Side-chain swaps in a minibinder against the toxin RelG

The binder covers a patch of the bacterial toxin RelG where two helices run alongside a strand. Isoleucine, leucine, methionine and tyrosine give the patch a greasy middle, the strand offers backbone groups for hydrogen bonding, and lysine, arginine and glutamate lie around the rim.

The target sequence is: MHYEVVYEKKAIKSLSKLDKGQQRMIMGWITKNLVQTDNPRQQGKALKGELKEYWRYRVGNYRLLADIDDDAIKIILIQIGHRKDIYSK

The starting binder, 67 residues long, is: MGFMDVLAEYATLVAAGAGRNPRLARRVERLYRRLMRMLRQLRREGEPFAATYERIVLQWYRQFRRQ

Predicted structure:
Amino acid sequence: MHYEVVYEKKAIKSLSKLDKGQQRMIMGWITKNLVQTDNPRQQGKALKGELKEYWRYRVGNYRLLADIDDDAIKIILIQIGHRKDIYSK
Amino acid sequence: MGFMDVLAEYATLVAAGAGRNPRLARRVERLYRRLMRMLRQLRREGEPFAATYERIVLQWYRQFRRQ
């Protein structure tokens, strides 16, 4: 079963604000590790607390907030941000 | 305006329900065509992520068409 990566509006807006080098680094990581994966949890960690239903991936100093939907076989990227700025409400 | 900036505007309009408004729907269609032209050029330039960007464009276009 191969997961599809889906991007929410906030993730797209976050990517658009990054310089091109950071965009390429993050897109390269997503393409290598998440696109068409059959194990979306091979990388990253489950979050705790108010975000306990979500998954976090680490790419350099950036974090990818994801909702892994096993019923739809999708990794929904919700937000992308620097480790100090991520999880804004 | 670069590819990611155009993509962000396009996704924002679709998320706001532009398919239900004829004027905004026409704007979404224009942005879709612009994104597809930019993707053709990126492929000519050897952009390694062109296929991934195309999937994103088509993902949002499917959502738009269901509105």

All the complexes here are predicted, and every effect on binding is judged from those computed structures rather than measured.

The binder starts out using its first and third helices. Along the first, M4 rests against target L15 and S16, L7 against target I12, A8 against target K13, and T12 against target K9. Along the third, F49 covers target R24, M27 and G28, T52 and Y53 meet target M27, and I56 lies on target Y7 and I12. Binder Q59 and W60 both hydrogen-bond to the backbone of target Y7. Salt bridges join binder E47 to target R24 and binder R62 to target E4. Each trial is built on the best design so far, which I call the baseline.

Trial 1 is T12S, and this variant is predicted to bind about as well as the baseline. The binder's threonine leans on target K9 from the first helix, whereas serine, which keeps the hydroxyl but lacks the methyl, only grazes it. That bit of packing seems to be worth little. The baseline keeps its threonine.

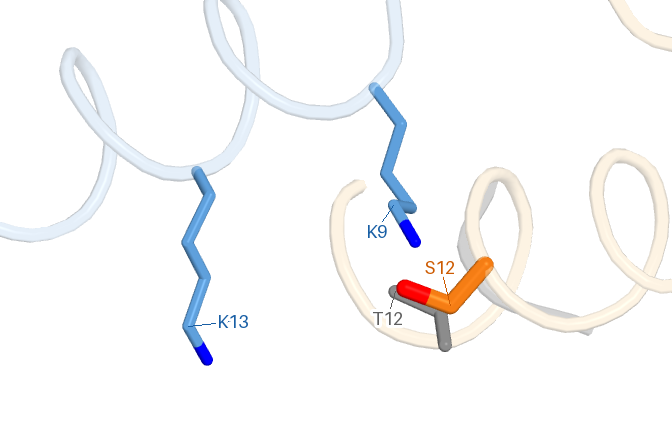
T12S beside target K9 and K13, with the old side chain in gray, the new one in orange and the target's residues in blue. Only one of the repeated predictions is pictured each time, with dashes for its possible hydrogen bonds; the text follows the consensus of the predictions, so the two can differ.

Trial 2 is A8L/Y53I, which I'd call a predicted loser for binding. In the baseline, binder A8 sits against target K13 and binder Y53 against target M27, but the variant cannot be placed reliably on the target. Leucine may crowd a spot that fits alanine, or branched isoleucine may be a poor substitute for a ring lying on methionine. I can't separate the two, and neither is kept.

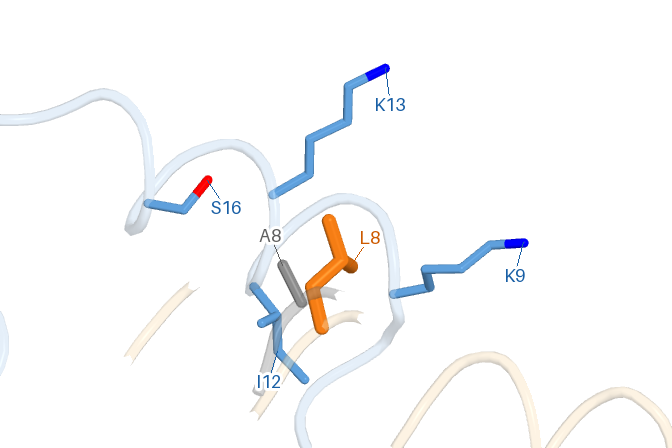
A8L with target K9, I12, K13 and S16.

In trial 3, T12Q, computed affinity stays about level with the baseline. Glutamine is longer than threonine and unbranched near the backbone, yet it too lies against target K9. Together with the serine result, this suggests a position that tolerates neutral polar side chains of different sizes. The baseline is unchanged.

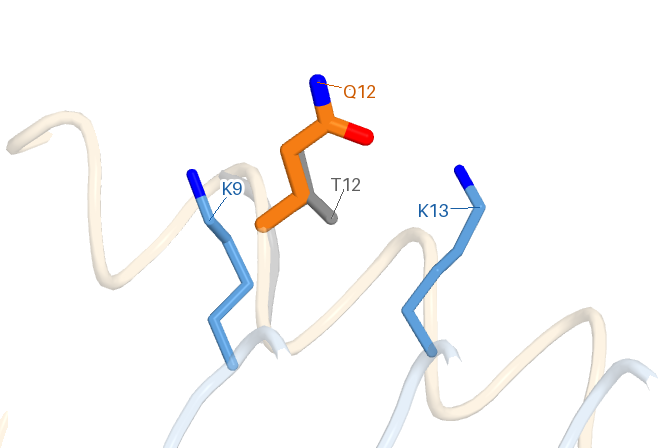
T12Q next to target K9 and K13.

Trial 4 gives the F49Y/W60E variant, predicted to be a weaker binder than the baseline. It has no dependable pose, so I can reason only from the old contacts. F49Y adds a hydroxyl to a ring lying on target R24, M27 and G28. W60E replaces the large ring against target E8 and K9 with an acid, which that glutamate might repel. Either could be responsible, and both are dropped.

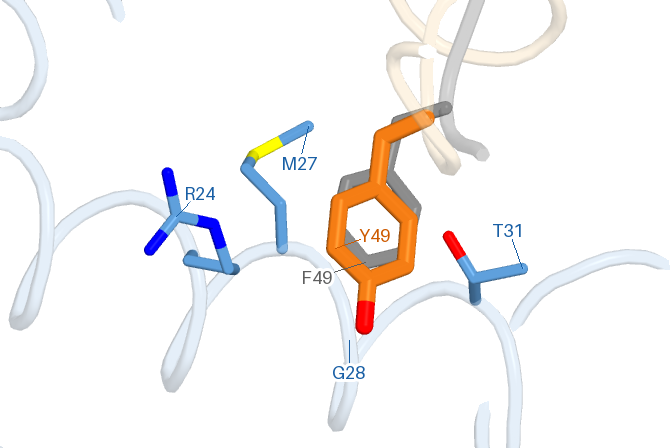
F49Y against target R24, M27, G28 and T31.

Trial 5 is E47D, and on the prediction I'd call it neutral for binding. This residue sits in a binder loop, and aspartate, though a methylene shorter, still makes the salt bridge to target R24. A loop and a flexible arginine can presumably absorb the difference in reach. The baseline stays as it is.

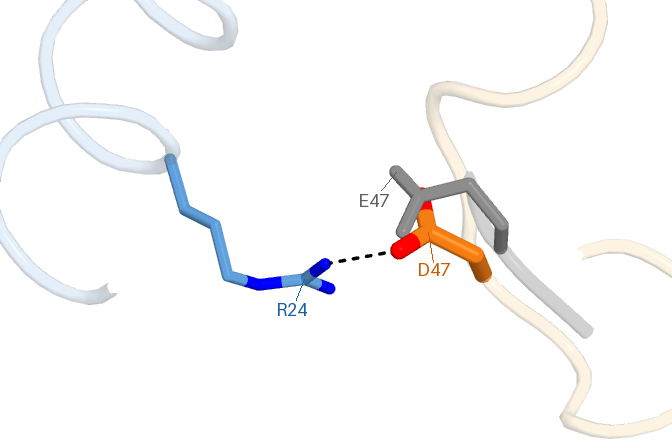
E47D and target R24.

In trial 6, A15V/F49E/Y53S, predicted affinity falls far below the baseline. Binder A15 only brushes target K9 beforehand, while binder F49 and Y53 both cover target M27. The variant's position is too uncertain to read new contacts from. My suspicion falls on trading two rings for an acid and a small alcohol, both poor partners for methionine, but the valine's share is unknown. None of the swaps goes forward.

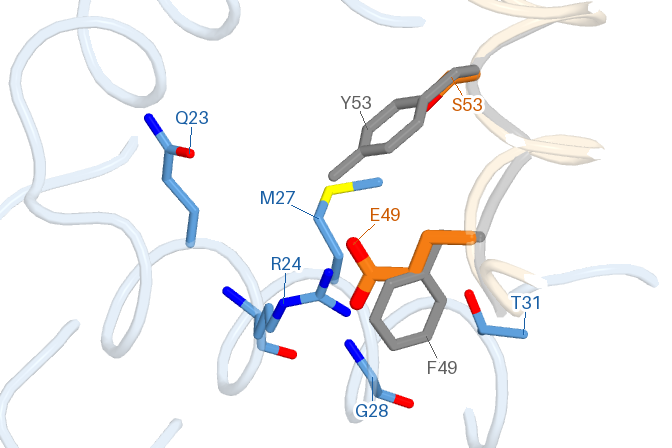
F49E and Y53S laid onto the earlier design's pose, near target Q23, R24, M27, G28 and T31.

Trial 7 makes the E47D/F49R/I56W variant, which is expected to bind much more weakly than the baseline. No convincing pose emerges. Since E47D is neutral alone, the other two swaps are the likelier causes. Arginine at binder position 49 brings a positive charge toward target R24, and tryptophan may be too bulky where binder I56 fits against target Y7 and I12. The baseline stands.

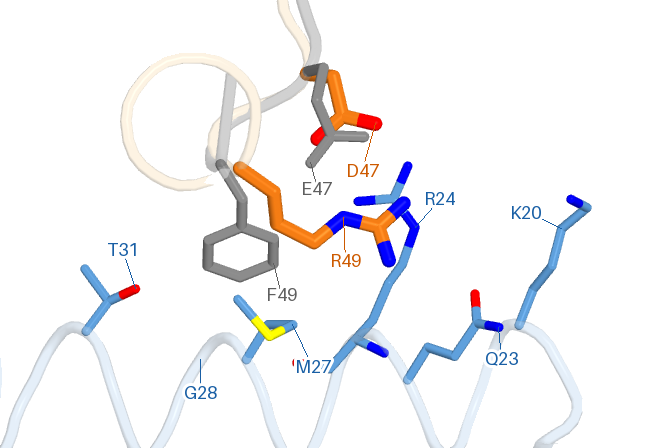
F49R and E47D superimposed on the earlier design's pose, with target residues including K20, R24 and M27.

Trial 8 is W60Y, and I'd call it a predicted winner for binding. On the binder's third helix, tryptophan hydrogen-bonds to the backbone of target Y7 and rests on target E8 and K9. Tyrosine bonds to the backbone of both Y7 and K9. Its hydroxyl can donate and accept, whereas the indole NH only donates, which plausibly makes it the better match for this stretch of main chain. Elsewhere, binder A15 settles against target K9 and binder Y53 comes away from target M27. W60Y joins the baseline.

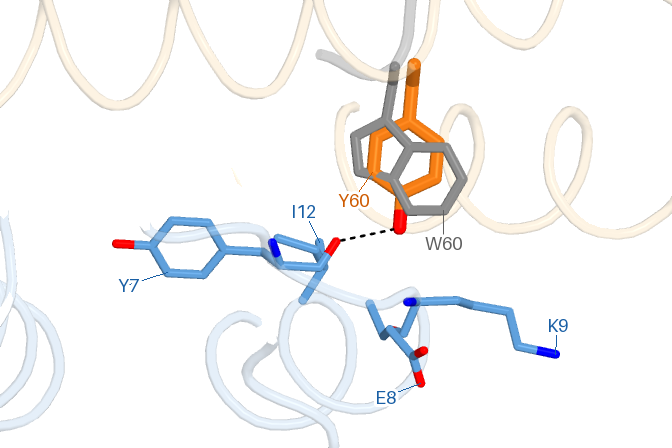
W60Y among target Y7, E8, K9 and I12.

In trial 9, T52V/Y60Q, modelled affinity drops steeply from the new baseline. Binder T52 touches target Y7 and M27, and valine retains only M27. Glutamine at binder position 60 keeps the backbone bond to target Y7 and touches target I12, but loses the bond to K9. Added packing of binder A11 on target I12 and binder Y53 on target M27 does not compensate. Losing the tyrosine's ring and backbone bond is a reasonable explanation, though T52V may contribute. Neither swap is retained.

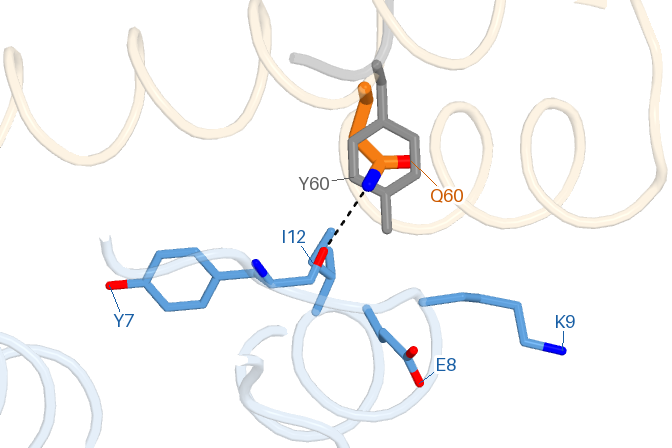
Y60Q with target Y7, E8, K9 and I12.

Trial 10 gives the D5S/Q63R variant, predicted to be a stronger binder than the baseline. Binder position 5 only skims target S16 with either side chain, and position 63 has no consistent partner before or after. Binder Y53 regains target M27 and binder Y60 picks up target I12, while binder I56 loses I12 and binder Q59 loses its bond to the target Y7 backbone. These contacts don't clearly explain the gain. Both swaps are carried forward.

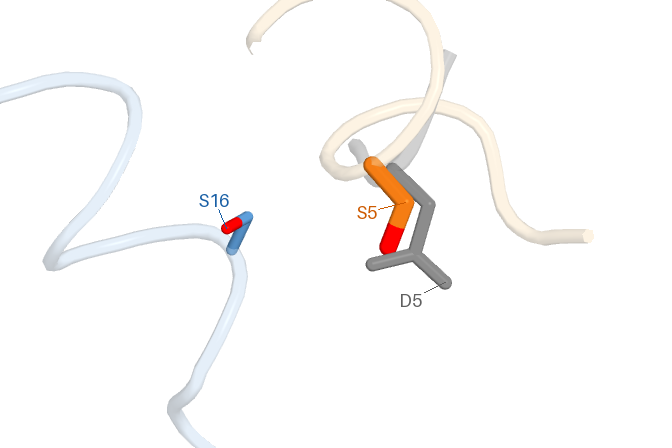
D5S near target S16.

Trial 11 is M4R/A15I, which I'd call a heavy loser for predicted binding. The swaps lie toward opposite ends of the binder's first helix, where M4 nestles against target L15 and S16 and A15 meets target K9. The variant has no trustworthy placement. Putting a charged arginine against leucine could be costly, and isoleucine may need more room than is available by the lysine. Both are set aside.

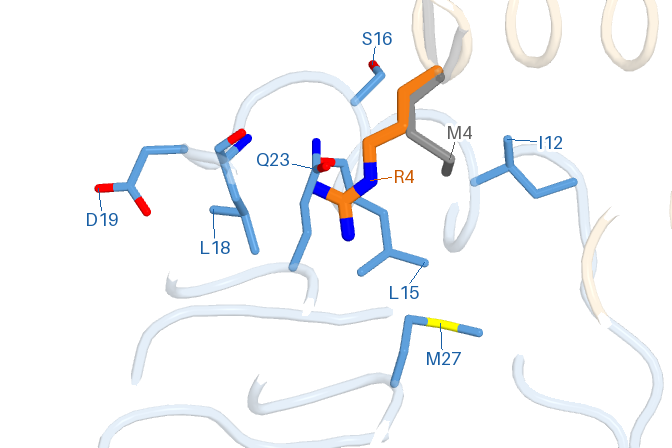
M4R laid onto the earlier design's pose, with target residues including I12, L15, S16 and Q23.

In trial 12, A15V/E47D/Q59R, predicted affinity rises far above the baseline. Binder Q59 is only loosely in touch with the target strand, whereas arginine forms a salt bridge with target E4 and lies along target V6, despite coming close to the like charge of target K74. Valine at binder position 15 keeps the contact with target K9, and binder T12 now presses on that lysine too. Binder D47 has no stable partner, so the bridge to target R24 is lost. The arginine looks the likeliest contributor, perhaps helped by the valine, but neither is tested alone. All three enter the baseline.

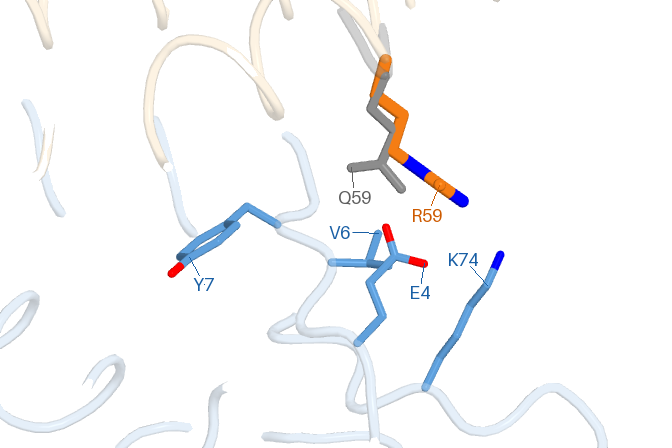
Q59R with target E4, V6, Y7 and K74.

Trial 13 makes the S5Y/I56W/R59D variant, computed to be a far weaker binder than the baseline. Its pose is too uncertain to interpret. Aspartate at binder position 59 would face target E4 with a like charge in place of a salt bridge. Meanwhile, large rings replace binder I56 against target Y7 and binder S5 near target S16. Any of these could hurt, and all are discarded.

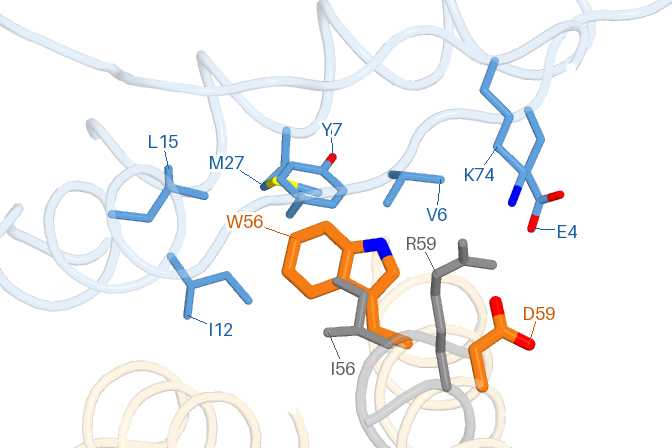
I56W and R59D, with target residues including E4, V6, Y7 and K74.

Trial 14 is V15Y, and I'd call it a big loser for modelled binding. Both valine and tyrosine rest against target K9, so the contacts alone don't account for the drop. As a single swap, though, it pins the effect on binder position 15. I infer that a compact side chain suits this part of the first helix better than a long aromatic one. Valine stays.

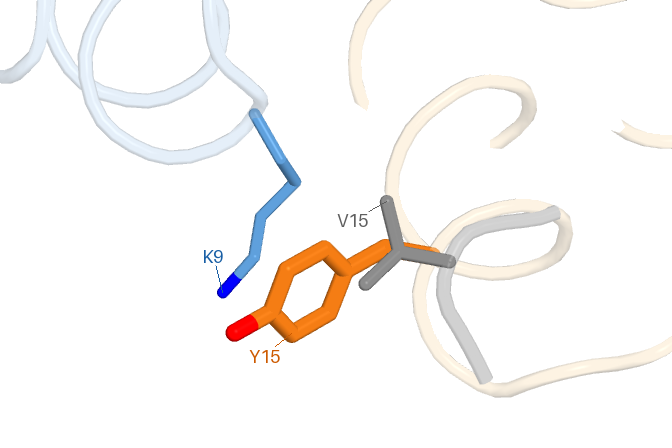
V15Y beside target K9.

In trial 15, V15L/F49D/R59A, expected affinity falls sharply relative to the baseline. No reliable complex is obtained, but much is being taken away. Aspartate removes the binder's ring from target R24, M27 and G28, and alanine cannot form the bridge to target E4. Leucine also changes the shape presented to target K9. The loss can't be divided among them, and the baseline holds.

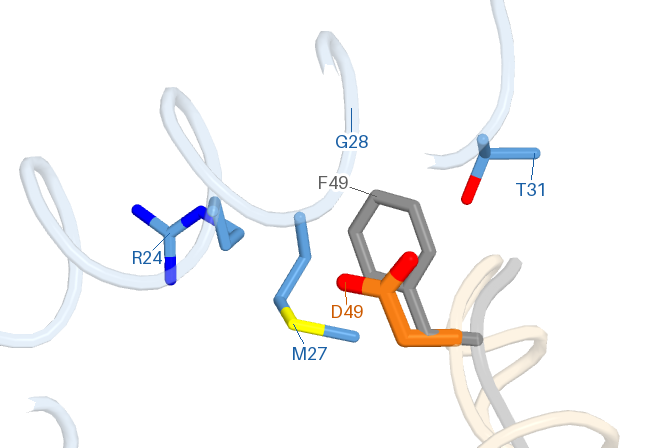
F49D overlaid on the earlier design's pose, with target R24, M27, G28 and T31.

Trial 16 gives the S5L variant, predicted to bind more weakly than the baseline. The binder's serine hardly reaches target S16, and leucine does pack against it, so here added contact accompanies a poorer result. Perhaps a greasy side chain gains little against a small polar one, but the contacts leave the reason open. Serine is kept.

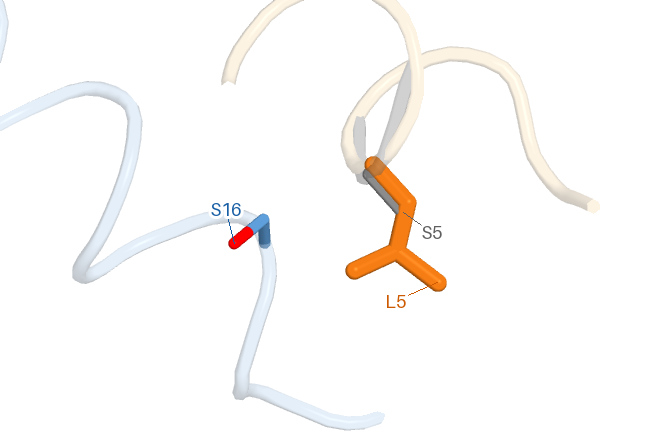
S5L next to target S16.

Trial 17 is M4T, which I'd call a severe loser in the binding prediction. The binder's methionine reaches across target L15, S16 and Q23. With threonine those contacts disappear, the binder shifts, and the residue makes only a glancing contact with target L47. A long, flexible, nonpolar side chain seems to anchor this end of the first helix, which would also fit the result for M4R/A15I. Methionine remains.

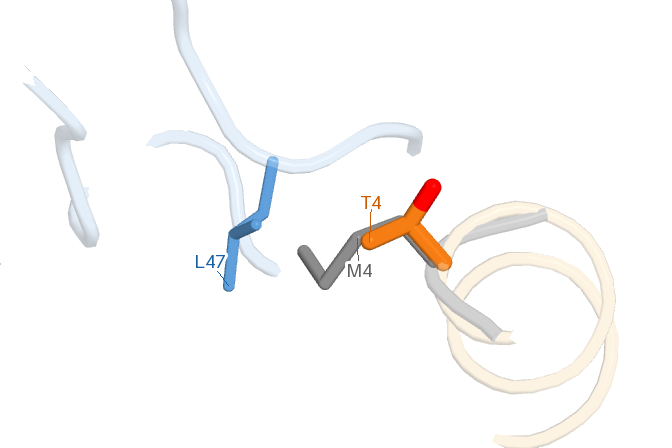
M4T and target L47, with the old binder laid onto the new pose.

In trial 18, A8I/R59K/Y60H, computed affinity ends up far below the baseline. The variant's binding position is unresolved. Isoleucine may be too big where binder A8 tucks against target I12 and K13. Lysine keeps the charge facing target E4 but lacks arginine's broad guanidinium, and histidine may fall short of the target backbone that tyrosine reaches. These remain guesses, and none of the swaps is adopted.

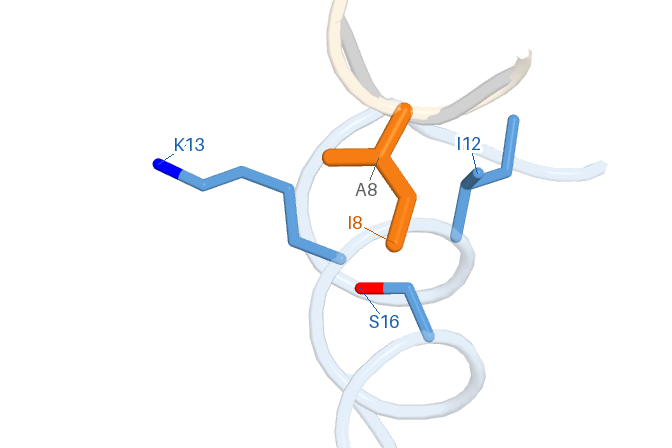
A8I placed on the earlier design's pose, with target I12, K13 and S16.

Trial 19 makes the I56R variant, predicted to be a much weaker binder than the baseline. Binder I56 lies on target Y7, and with arginine there the binder has no well-defined placement. The likely problem is a long, charged side chain in a snug nonpolar space. Both variants containing I56W also fare badly, which fits limited room, although they carry other swaps. Isoleucine is retained.

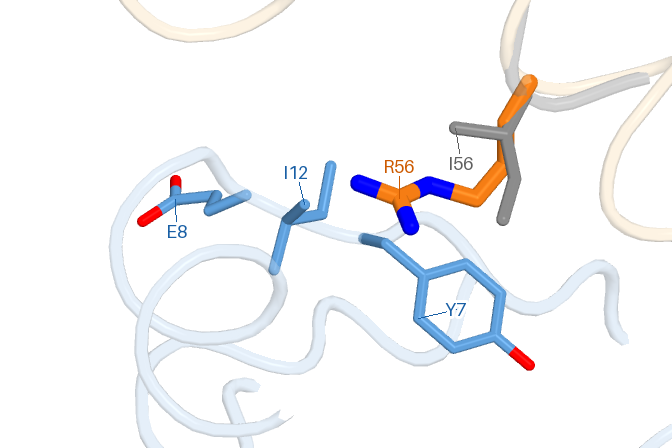
I56R with target Y7, E8 and I12.

The best design overall is the one from trial 12. It carries D5S/A15V/E47D/Q59R/W60Y/Q63R relative to the start, is predicted to bind far better, and has a confidently modelled interface.

Its sequence is: MGFMSVLAEYATLVVAGAGRNPRLARRVERLYRRLMRMLRQLRREGDPFAATYERIVLRYYRRFRRQ

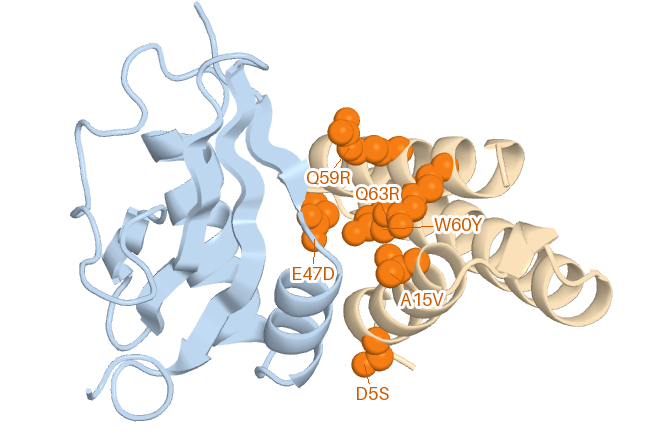
The whole final complex, with the target in pale blue, the binder in pale orange and the side chains that differ from the start as orange spheres.

Against RelG, the predictions favor nonpolar packing on the target's helices combined with specific polar contacts along its strand. The firmest evidence comes from single swaps, which support methionine at binder position 4 against target L15, S16 and Q23, isoleucine at 56 against target Y7, and tyrosine at 60 bonding to the backbone of target Y7 and K9. They also favor compact valine over tyrosine at binder position 15, beside target K9. Combined swaps suggest, less certainly, that the binder should have arginine at 59 facing target E4, phenylalanine at 49 and tyrosine at 53 over target M27, and a small alanine at 8 against target I12 and K13.

The predictions leave more freedom at binder position 12, where threonine, serine and glutamine do about equally well, and the best design manages without the salt bridge from binder position 47. They argue against a short polar residue at binder position 4, leucine at 5, a bulky ring at 15 and arginine at 56. Charge at binder position 4 or 49, or an acid at 59, is probably also best avoided, since every variant carrying one is predicted to bind far more weakly.